# Mutations in a minibinder against a Dielma fastidiosa regulator

The target is a BlaI/MecI/CopY family transcriptional regulator from Dielma fastidiosa.

Target sequence: MTTIKRLPSAELNIMLVLWKTDKPVTAAYVMNQLKESQQKQLAITSVLTLLTRLSEKGFVEIDKSAKANLYSVLISEAEYSSLESKSVLEKFYGNSLTSLVSSLVNDEAISKQDINDLRDYLNNLHEED

Starting binder sequence: SPRLPPRELRAKAERLIAEYGRRARALLEALAAVPGVRPRDRDFFEQVVPTIEGLIPTPDPDNQSSVDFFESVTEEGFAFLDRFLARLRREAAQ

Predicted complex (target, then binder):
Amino acid sequence: MTTIKRLPSAELNIMLVLWKTDKPVTAAYVMNQLKESQQKQLAITSVLTLLTRLSEKGFVEIDKSAKANLYSVLISEAEYSSLESKSVLEKFYGNSLTSLVSSLVNDEAISKQDINDLRDYLNNLHEED
Amino acid sequence: SPRLPPRELRAKAERLIAEYGRRARALLEALAAVPGVRPRDRDFFEQVVPTIEGLIPTPDPDNQSSVDFFESVTEEGFAFLDRFLARLRREAAQ
């Protein structure tokens, strides 16, 4: 499976801050934004740990050329959202989109036209499968 | 912290700044003396001081809340670094 791993909430909250930036930022900047926008006062060491984990997962690049490290985004919000949606489908229905559609049909939550539209859409997303 | 007259608040801010500089230098020198520190641990340790400085570059000696915040952040950061250094020394001694 070539799915991106879902981020724990604490890491995702940091990415939400970083996705709003257009330039590399310091850990202090991230801490201030978490406090201002989310009212989360994390310890310095917690933010540094989370940023390191994000770098190890390929979400963040660390520039160590200055006294304070600068952090920038490697995986955009759009890229993450797209990969997360694919991972959710695979997780809930064991990589069987037919099981998902069958469940919706059995609940009478969708019409036959919706089923056909969904099937066509999913087949176009069915890259190598 | 109790509210201080302006003259005493300024004197406290000056002492905190001087102590911060001395402690930061001493901790970084102590880290440099520990053999076998993994690059990841060294990088992590060395980022605490720049992060404190990014949070509060200089306390405003005329603002009690600014001085209190600087004191709180530096105490938290240095307490962590003391514990982290002690752990690294124990690991180096094994």
């Amino acid at each position: 499976m070539t799915t991106i791993k879902r981020l724990p909430s604490a890491e995702l909250n940091i990415m939400l801050v970083l996705w709003k930036t257009d330039k590399p930022v310091t850990a202090a900047y991230v801490m201030n934004q978490l406090k201002e926008s989310q009212q989360k006062q994390l310890a310095i060491t917690s933010v540094l740990t989370l940023l390191t984990r994000l770098s190890e997962k390929g979400f963040v690049e660390i520039d160590k050329s200055a006294k304070a490290n600068l952090y920038s985004v490697l995986i955009s919000e759009a890229e993450y959202s797209s990969l997360e949606s694919k991972s959710v489908l695979e997780k809930f229905y064991g990589n069987s989109l037919t099981s998902l559609v069958s469940s919706l049909v059995n609940d009478e939550a969708i019409s036959k036209q919706d089923i056909n539209d969904l099937r066509d859409y999913l087949n176009n997303l069915h890259e190598e499968d | 912290s109790p509210r201080l007259p302006p003259r005493e608040l300024r004197a406290k801010a000056e002492r905190l700044i001087a102590e911060y500089g001395r402690r930061a230098r001493a901790l970084l020198e102590a880290l440099a003396a520990v053999p076998g520190v993994r690059p990841r641990d060294r990088d992590f340790f060395e980022q605490v001081v720049p992060t404190i400085e990014g949070l509060i570059p200089t306390p405003d000696p005329d603002n009690q809340s600014s001085v209190d915040f600087f004191e709180s952040v530096t105490e938290e950061g240095f307490a962590f670094l003391d514990r982290f250094l002690a752990r690294l020394r124990r690991e180096a001694a094994q």

All structures and effects below are computational predictions for the binding interface, not measurements.

## 1. D60N

The binder's D60 lies in a loop and makes no steady contact with the target. Is the D60N mutant predicted to bind worse than its parent, the starting design?

Result: Yes, far worse, and it has no reliable placement on the target. The contacts do not explain this, though the aspartate's charge may help organize the binder's loop.

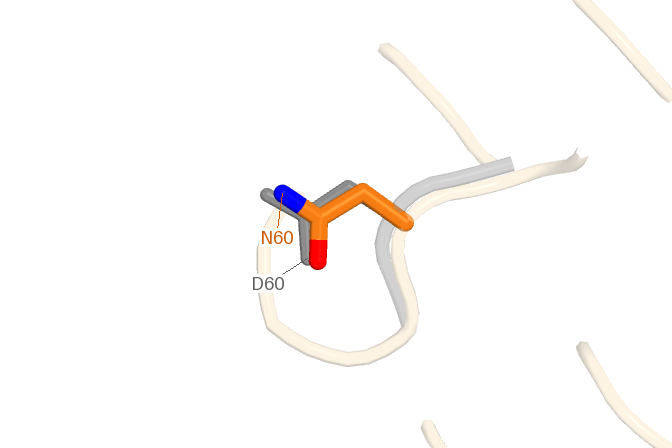
D60N on the parent's pose, with the old side chain gray and the new one orange; target residues, blue in these close-ups, are too distant to appear. Here and below, any dashes link polar atoms that lie close in one sampled model; the text counts only contacts that most of the models share.

## 2. S72A

S72, in the binder's helix 3, has no lasting contact with the target. Does S72A compromise predicted binding?

Result: Yes, it does, and the binding pose becomes uncertain. Alanine removes a hydroxyl, but no lost contact accounts for the decline.

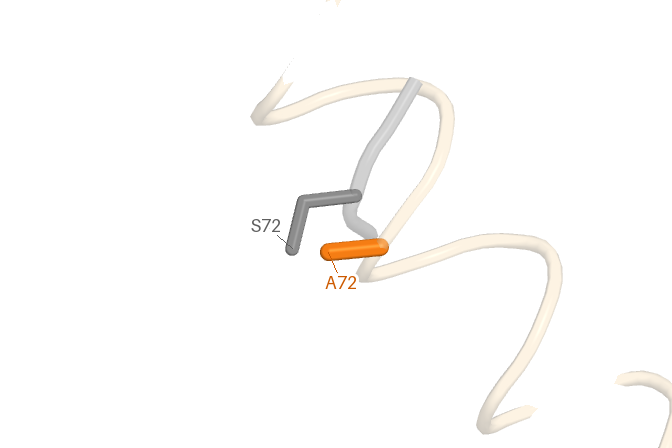
S72A, with no target residue near enough to draw.

## 3. F44Y

F44, in the binder's helix 2, rests against the target's T45, L48 and T49. Is the F44Y mutant expected to hold the target as well as before?

Result: Yes, about as well, so the parent stays. Tyrosine still packs against target T45 and L48 and adds hydrogen bonds to T49 and the T45 backbone. Meanwhile, binder D43 loses its salt bridge to target K64, so gains and losses may cancel.

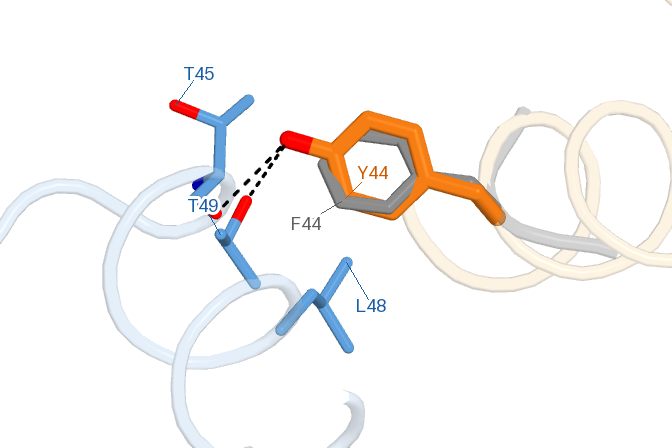
F44Y beside target T45, L48 and T49.

## 4. L55F

The binder's L55, in helix 2, sits against a hydrophobic patch formed by target A28, M31 and I44. Is L55F predicted to bind worse than the parent?

Result: Yes, much worse, with no dependable pose. Phenylalanine is also hydrophobic, so the likely trouble is shape: a broad, rigid ring may not fit where leucine does.

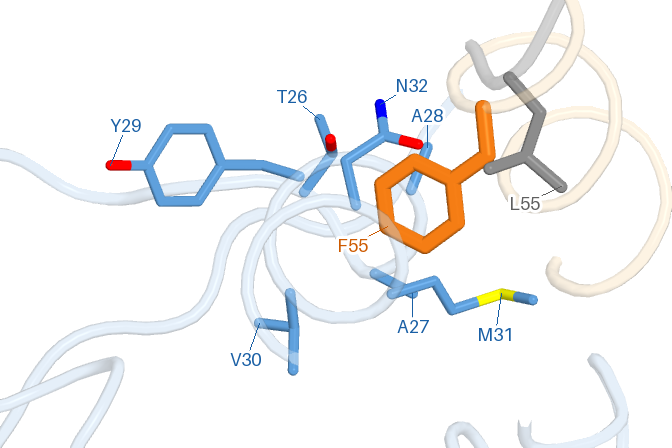
L55F on the parent's pose, with target residues T26 through N32.

## 5. I52V

I52, in the binder's helix 2, packs against the target's I44. Does I52V compromise modelled binding?

Result: Yes, severely, and the complex can no longer be placed with confidence. Valine is one carbon shorter, which may leave a gap against target I44 or within the binder itself.

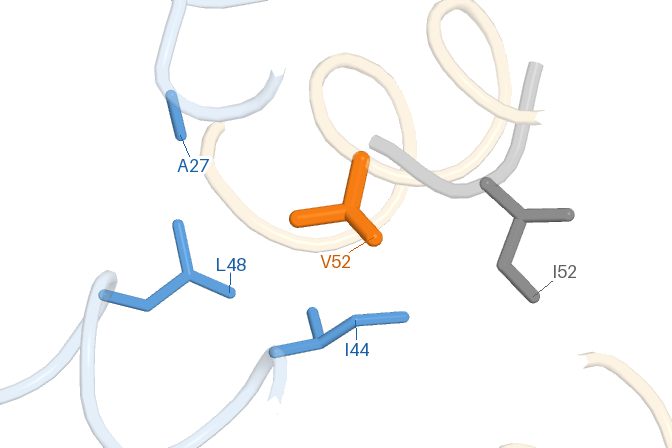
I52V on the parent's pose, near target A27, I44 and L48.

## 6. R38P

R38 occupies a binder loop and does not steadily touch the target. Is R38P expected to hold on as well as the parent?

Result: No, its predicted hold is far weaker and its pose uncertain. Target contacts offer no explanation. Proline restricts the backbone and might distort the approach to helix 2.

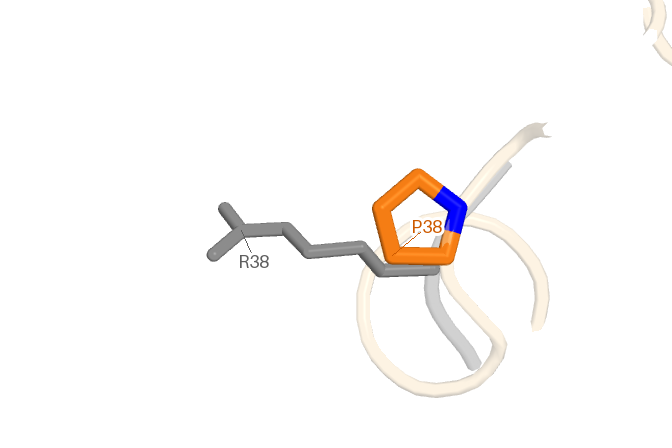
R38P on the parent's pose, with no target residue in range.

## 7. R40H

R40, in the binder's helix 2, forms a salt bridge with the target's E56. Is R40H predicted to be the weaker binder?

Result: Yes, by a wide margin, and no reliable pose emerges. Histidine is shorter and mostly uncharged, a poor substitute in a salt bridge, although that alone may not explain so large a drop.

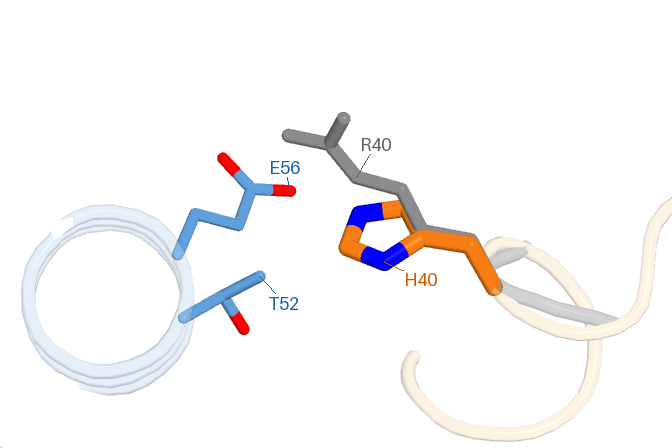
R40H on the parent's pose, near target T52 and E56.

## 8. T51K

The binder's T51, in helix 2, nestles against target A27, A28 and I44. Does T51K compromise predicted binding?

Result: Yes, greatly, leaving the binder's placement in doubt. A long, charged lysine probably finds neither room nor a charge partner among these nonpolar side chains.

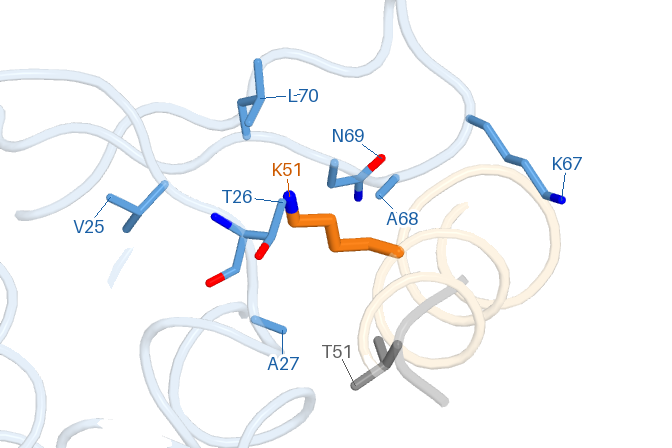
T51K on the parent's pose, with target V25 through A27 and K67 through L70.

## 9. F80N

F80, in the binder's helix 3, leans on the target's T45. In the model, does F80N still hold the target as well as before?

Result: No, far less well, and without a trustworthy pose. Small, polar asparagine probably cannot replace the packing surface of an aromatic ring.

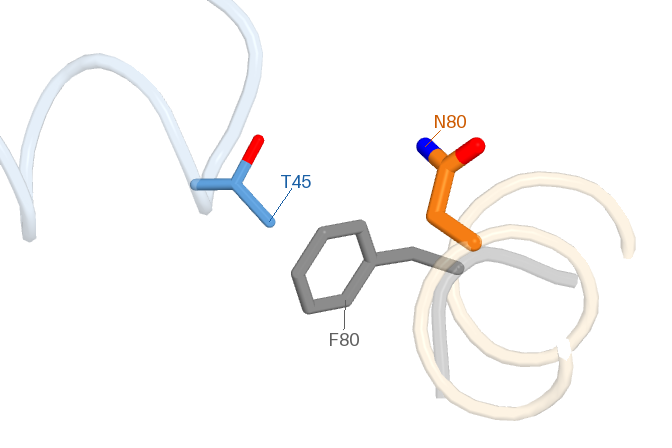
F80N on the parent's pose, beside target T45.

## 10. F80Y

The parent still has F80 against target T45. Is F80Y predicted to bind worse?

Result: No, it is predicted to bind better, and it becomes the parent. Tyrosine keeps the ring and the packing on target T45. Its hydroxyl may suit a partly exposed position, but no new contact explains the gain.

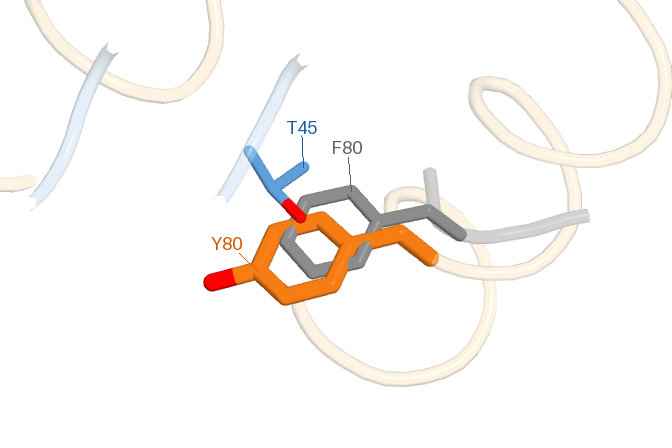
F80Y beside target T45.

## 11. G77A

G77, in the binder's helix 3, makes no steady target contact. Does G77A compromise predicted binding relative to the F80Y parent?

Result: No, it brings a large improvement and is carried forward. A77 shows no steady target contact in this model either. Alanine favors helices more than glycine does, so it may steady helix 3 or fill a small cavity.

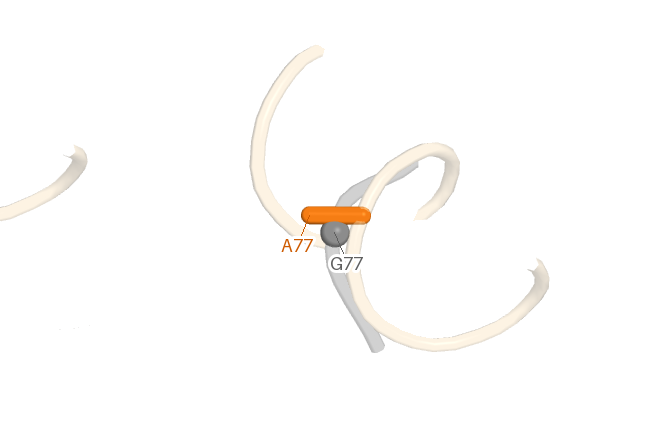
G77A, with no target residue close enough to show.

## 12. V48I

The binder's V48, in helix 2, only grazes target I44, T45 and L48. Is V48I expected to hold on as well as the parent, which carries F80Y and G77A?

Result: No, its predicted hold is much weaker. Isoleucine packs against target L48, but the light contacts with I44 and T45 disappear. The extra carbon may prop apart surfaces that fit closely around valine.

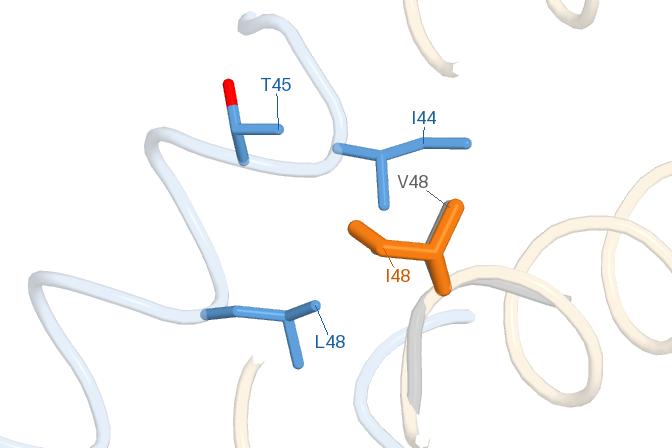
V48I among target I44, T45 and L48.

## 13. P50Y

P50, within the binder's helix 2, lies against K67 and A68 in a target loop. Is P50Y predicted to bind worse than the parent?

Result: No, better, and P50Y joins F80Y and G77A in the parent. Tyrosine packs on the same residues, plausibly covering more of them while relieving proline's constraint on the helix.

Elsewhere, binder V48 now packs on target L48, binder F69 on target M31, and binder S65 hydrogen-bonds to target K35. Binder D43 loses contact with target K64 and N69, and the salt bridge from binder R40 to target E56 goes too, so that bridge appears dispensable here.

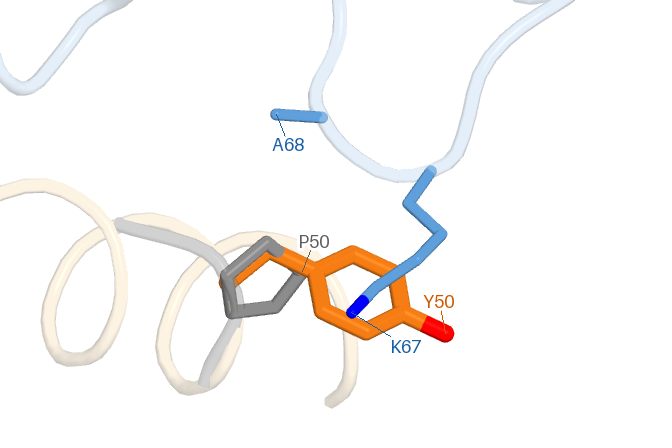
P50Y against target K67 and A68.

## 14. Y50E

The binder's Y50 now covers target K67 and A68. Does Y50E compromise modelled binding?

Result: Yes, heavily, and the pose shifts. Glutamate hydrogen-bonds to target N69 instead of packing on K67 and A68. Binder Q47 loses target A68 and the K67 backbone but bonds to T52, binder F44 trades target T45 for T49, and binder R40 again pairs with target E56.

Despite the nearby lysine, this site seems to prefer a ring's packing surface, which proline and tyrosine both offer, to a negative charge.

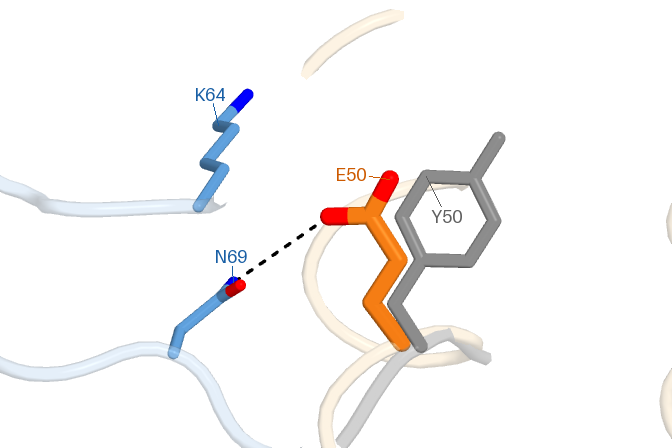
Y50E near target K64 and N69, with the parent binder laid onto the new pose.

## 15. L55I

The binder's L55 still contacts target A28, M31 and I44. Is L55I predicted to hold the target as well as before?

Result: Yes, about equally, and the parent keeps leucine. Isoleucine retains target A28 and I44 but loses M31. Taken with L55F, this suggests that the patch accepts an aliphatic side chain of leucine's size more readily than an aromatic ring.

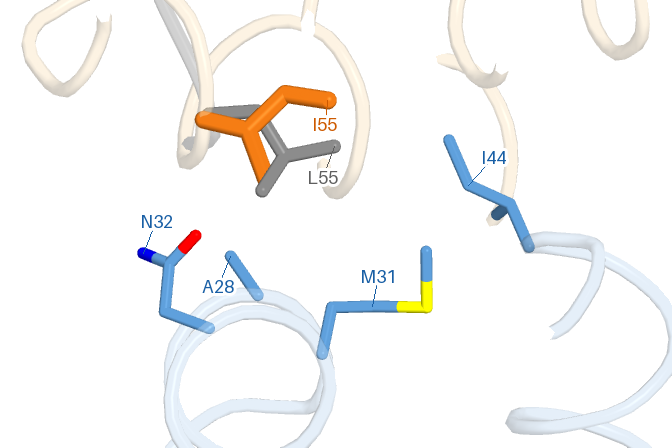
L55I with target A28, M31, N32 and I44.

## 16. Q47W

Q47, in the binder's helix 2, packs on target L48, A68 and N69 and hydrogen-bonds to the backbone of K67 and N69. Is Q47W expected to bind worse than the parent?

Result: Yes, far worse, with no credible pose. Glutamine's amide can both donate and accept hydrogen bonds. Tryptophan probably cannot reproduce that pairing, and its bulk may crowd the target's loop.

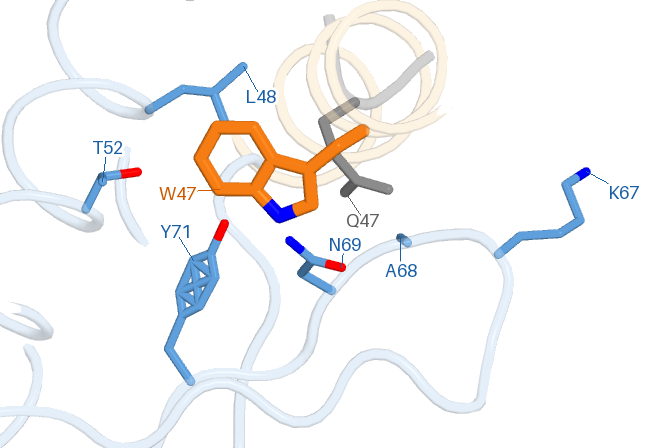
Q47W on the parent's pose, near target L48, T52, K67, A68, N69 and Y71.

## 17. F69L

The binder's F69, in helix 3, packs against target M31, K35 and Q41. Does F69L compromise predicted binding?

Result: Yes, it does. Leucine only brushes target M31 and N32. Binder L55 also loses target M31 and I44, and binder Q47 loses its packing on target L48.

New contacts form from binder R40, V48 and V73 to target E56, T45 and I44, respectively, but apparently do not compensate. Leucine seems too small to span the surface that the ring covers.

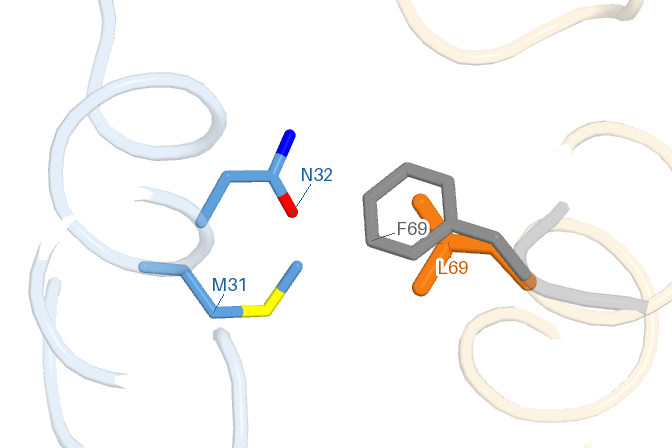
F69L near target M31 and N32, with the parent binder laid onto the new pose.

## 18. F69W

The parent retains F69 against target M31, K35 and Q41. Is F69W expected to hold on as well as before?

Result: Yes, comparably, and the parent is unchanged. Tryptophan keeps those contacts and reaches target N32, while binder Q47 gains a hydrogen bond to target N69. However, binder L55 loses target M31, and binder S65 loses its bond to target K35. An aromatic ring seems to matter here, with extra size bringing no net benefit.

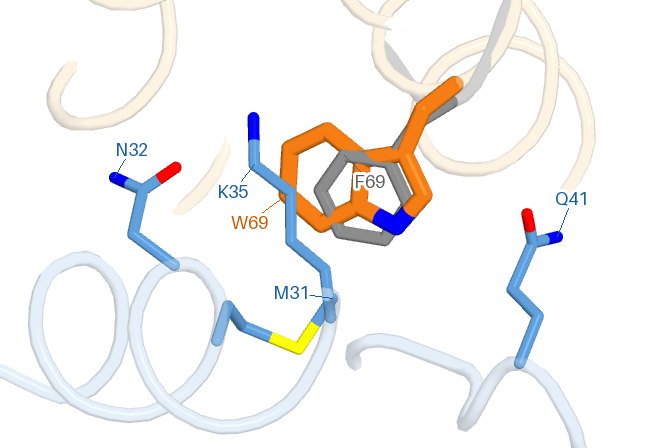
F69W against target M31, N32, K35 and Q41.

## What the predictions favor

The best design is P50Y+G77A+F80Y. It has a confidently modelled interface and is predicted to bind far better than the starting design.

Final binder sequence: SPRLPPRELRAKAERLIAEYGRRARALLEALAAVPGVRPRDRDFFEQVVYTIEGLIPTPDPDNQSSVDFFESVTEEAFAYLDRFLARLRREAAQ

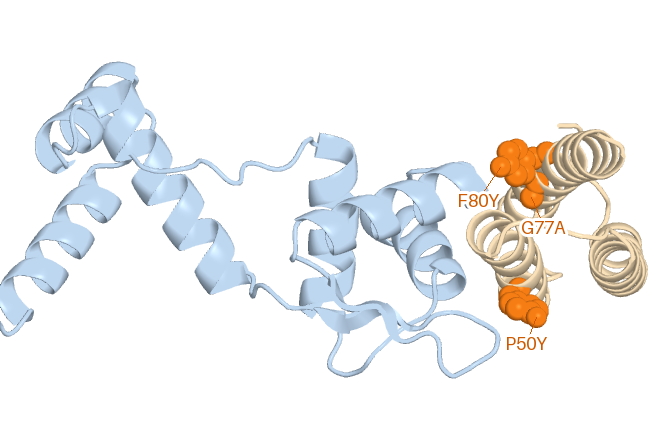
The final complex, with the target pale blue, the binder pale orange and the side chains that differ from the start shown as orange spheres.

The predictions favor a close fit between binder helices 2 and 3 and the target's largely nonpolar surface at A27, A28, M31, I44, T45 and L48. On the binder, this means compact T51 and V48, isoleucine at 52, and leucine or isoleucine at 55. Position 77 prefers alanine to glycine, and in the final model it packs on target I44.

Aromatic binder residues surround this center: phenylalanine or tyrosine at 44 against target T45 and L48, tyrosine at 50 against K67 and A68, phenylalanine or tryptophan at 69 against M31, K35 and Q41, and tyrosine at 80 against T45.

Among polar contacts, the models favor keeping binder Q47 bonded to the backbone of the target's K67–N69 loop. The final model also pairs binder E53, S65 and S72 with target K67, K35 and Q41, respectively.

The changes to avoid in the binder are added bulk at 47, 48 or 55, charge at 50 or 51, and smaller side chains at 52, 69 or 80. The predictions also favor leaving binder R38, R40, D60 and S72 alone, since a residue can matter even when it has no steady contact with the target.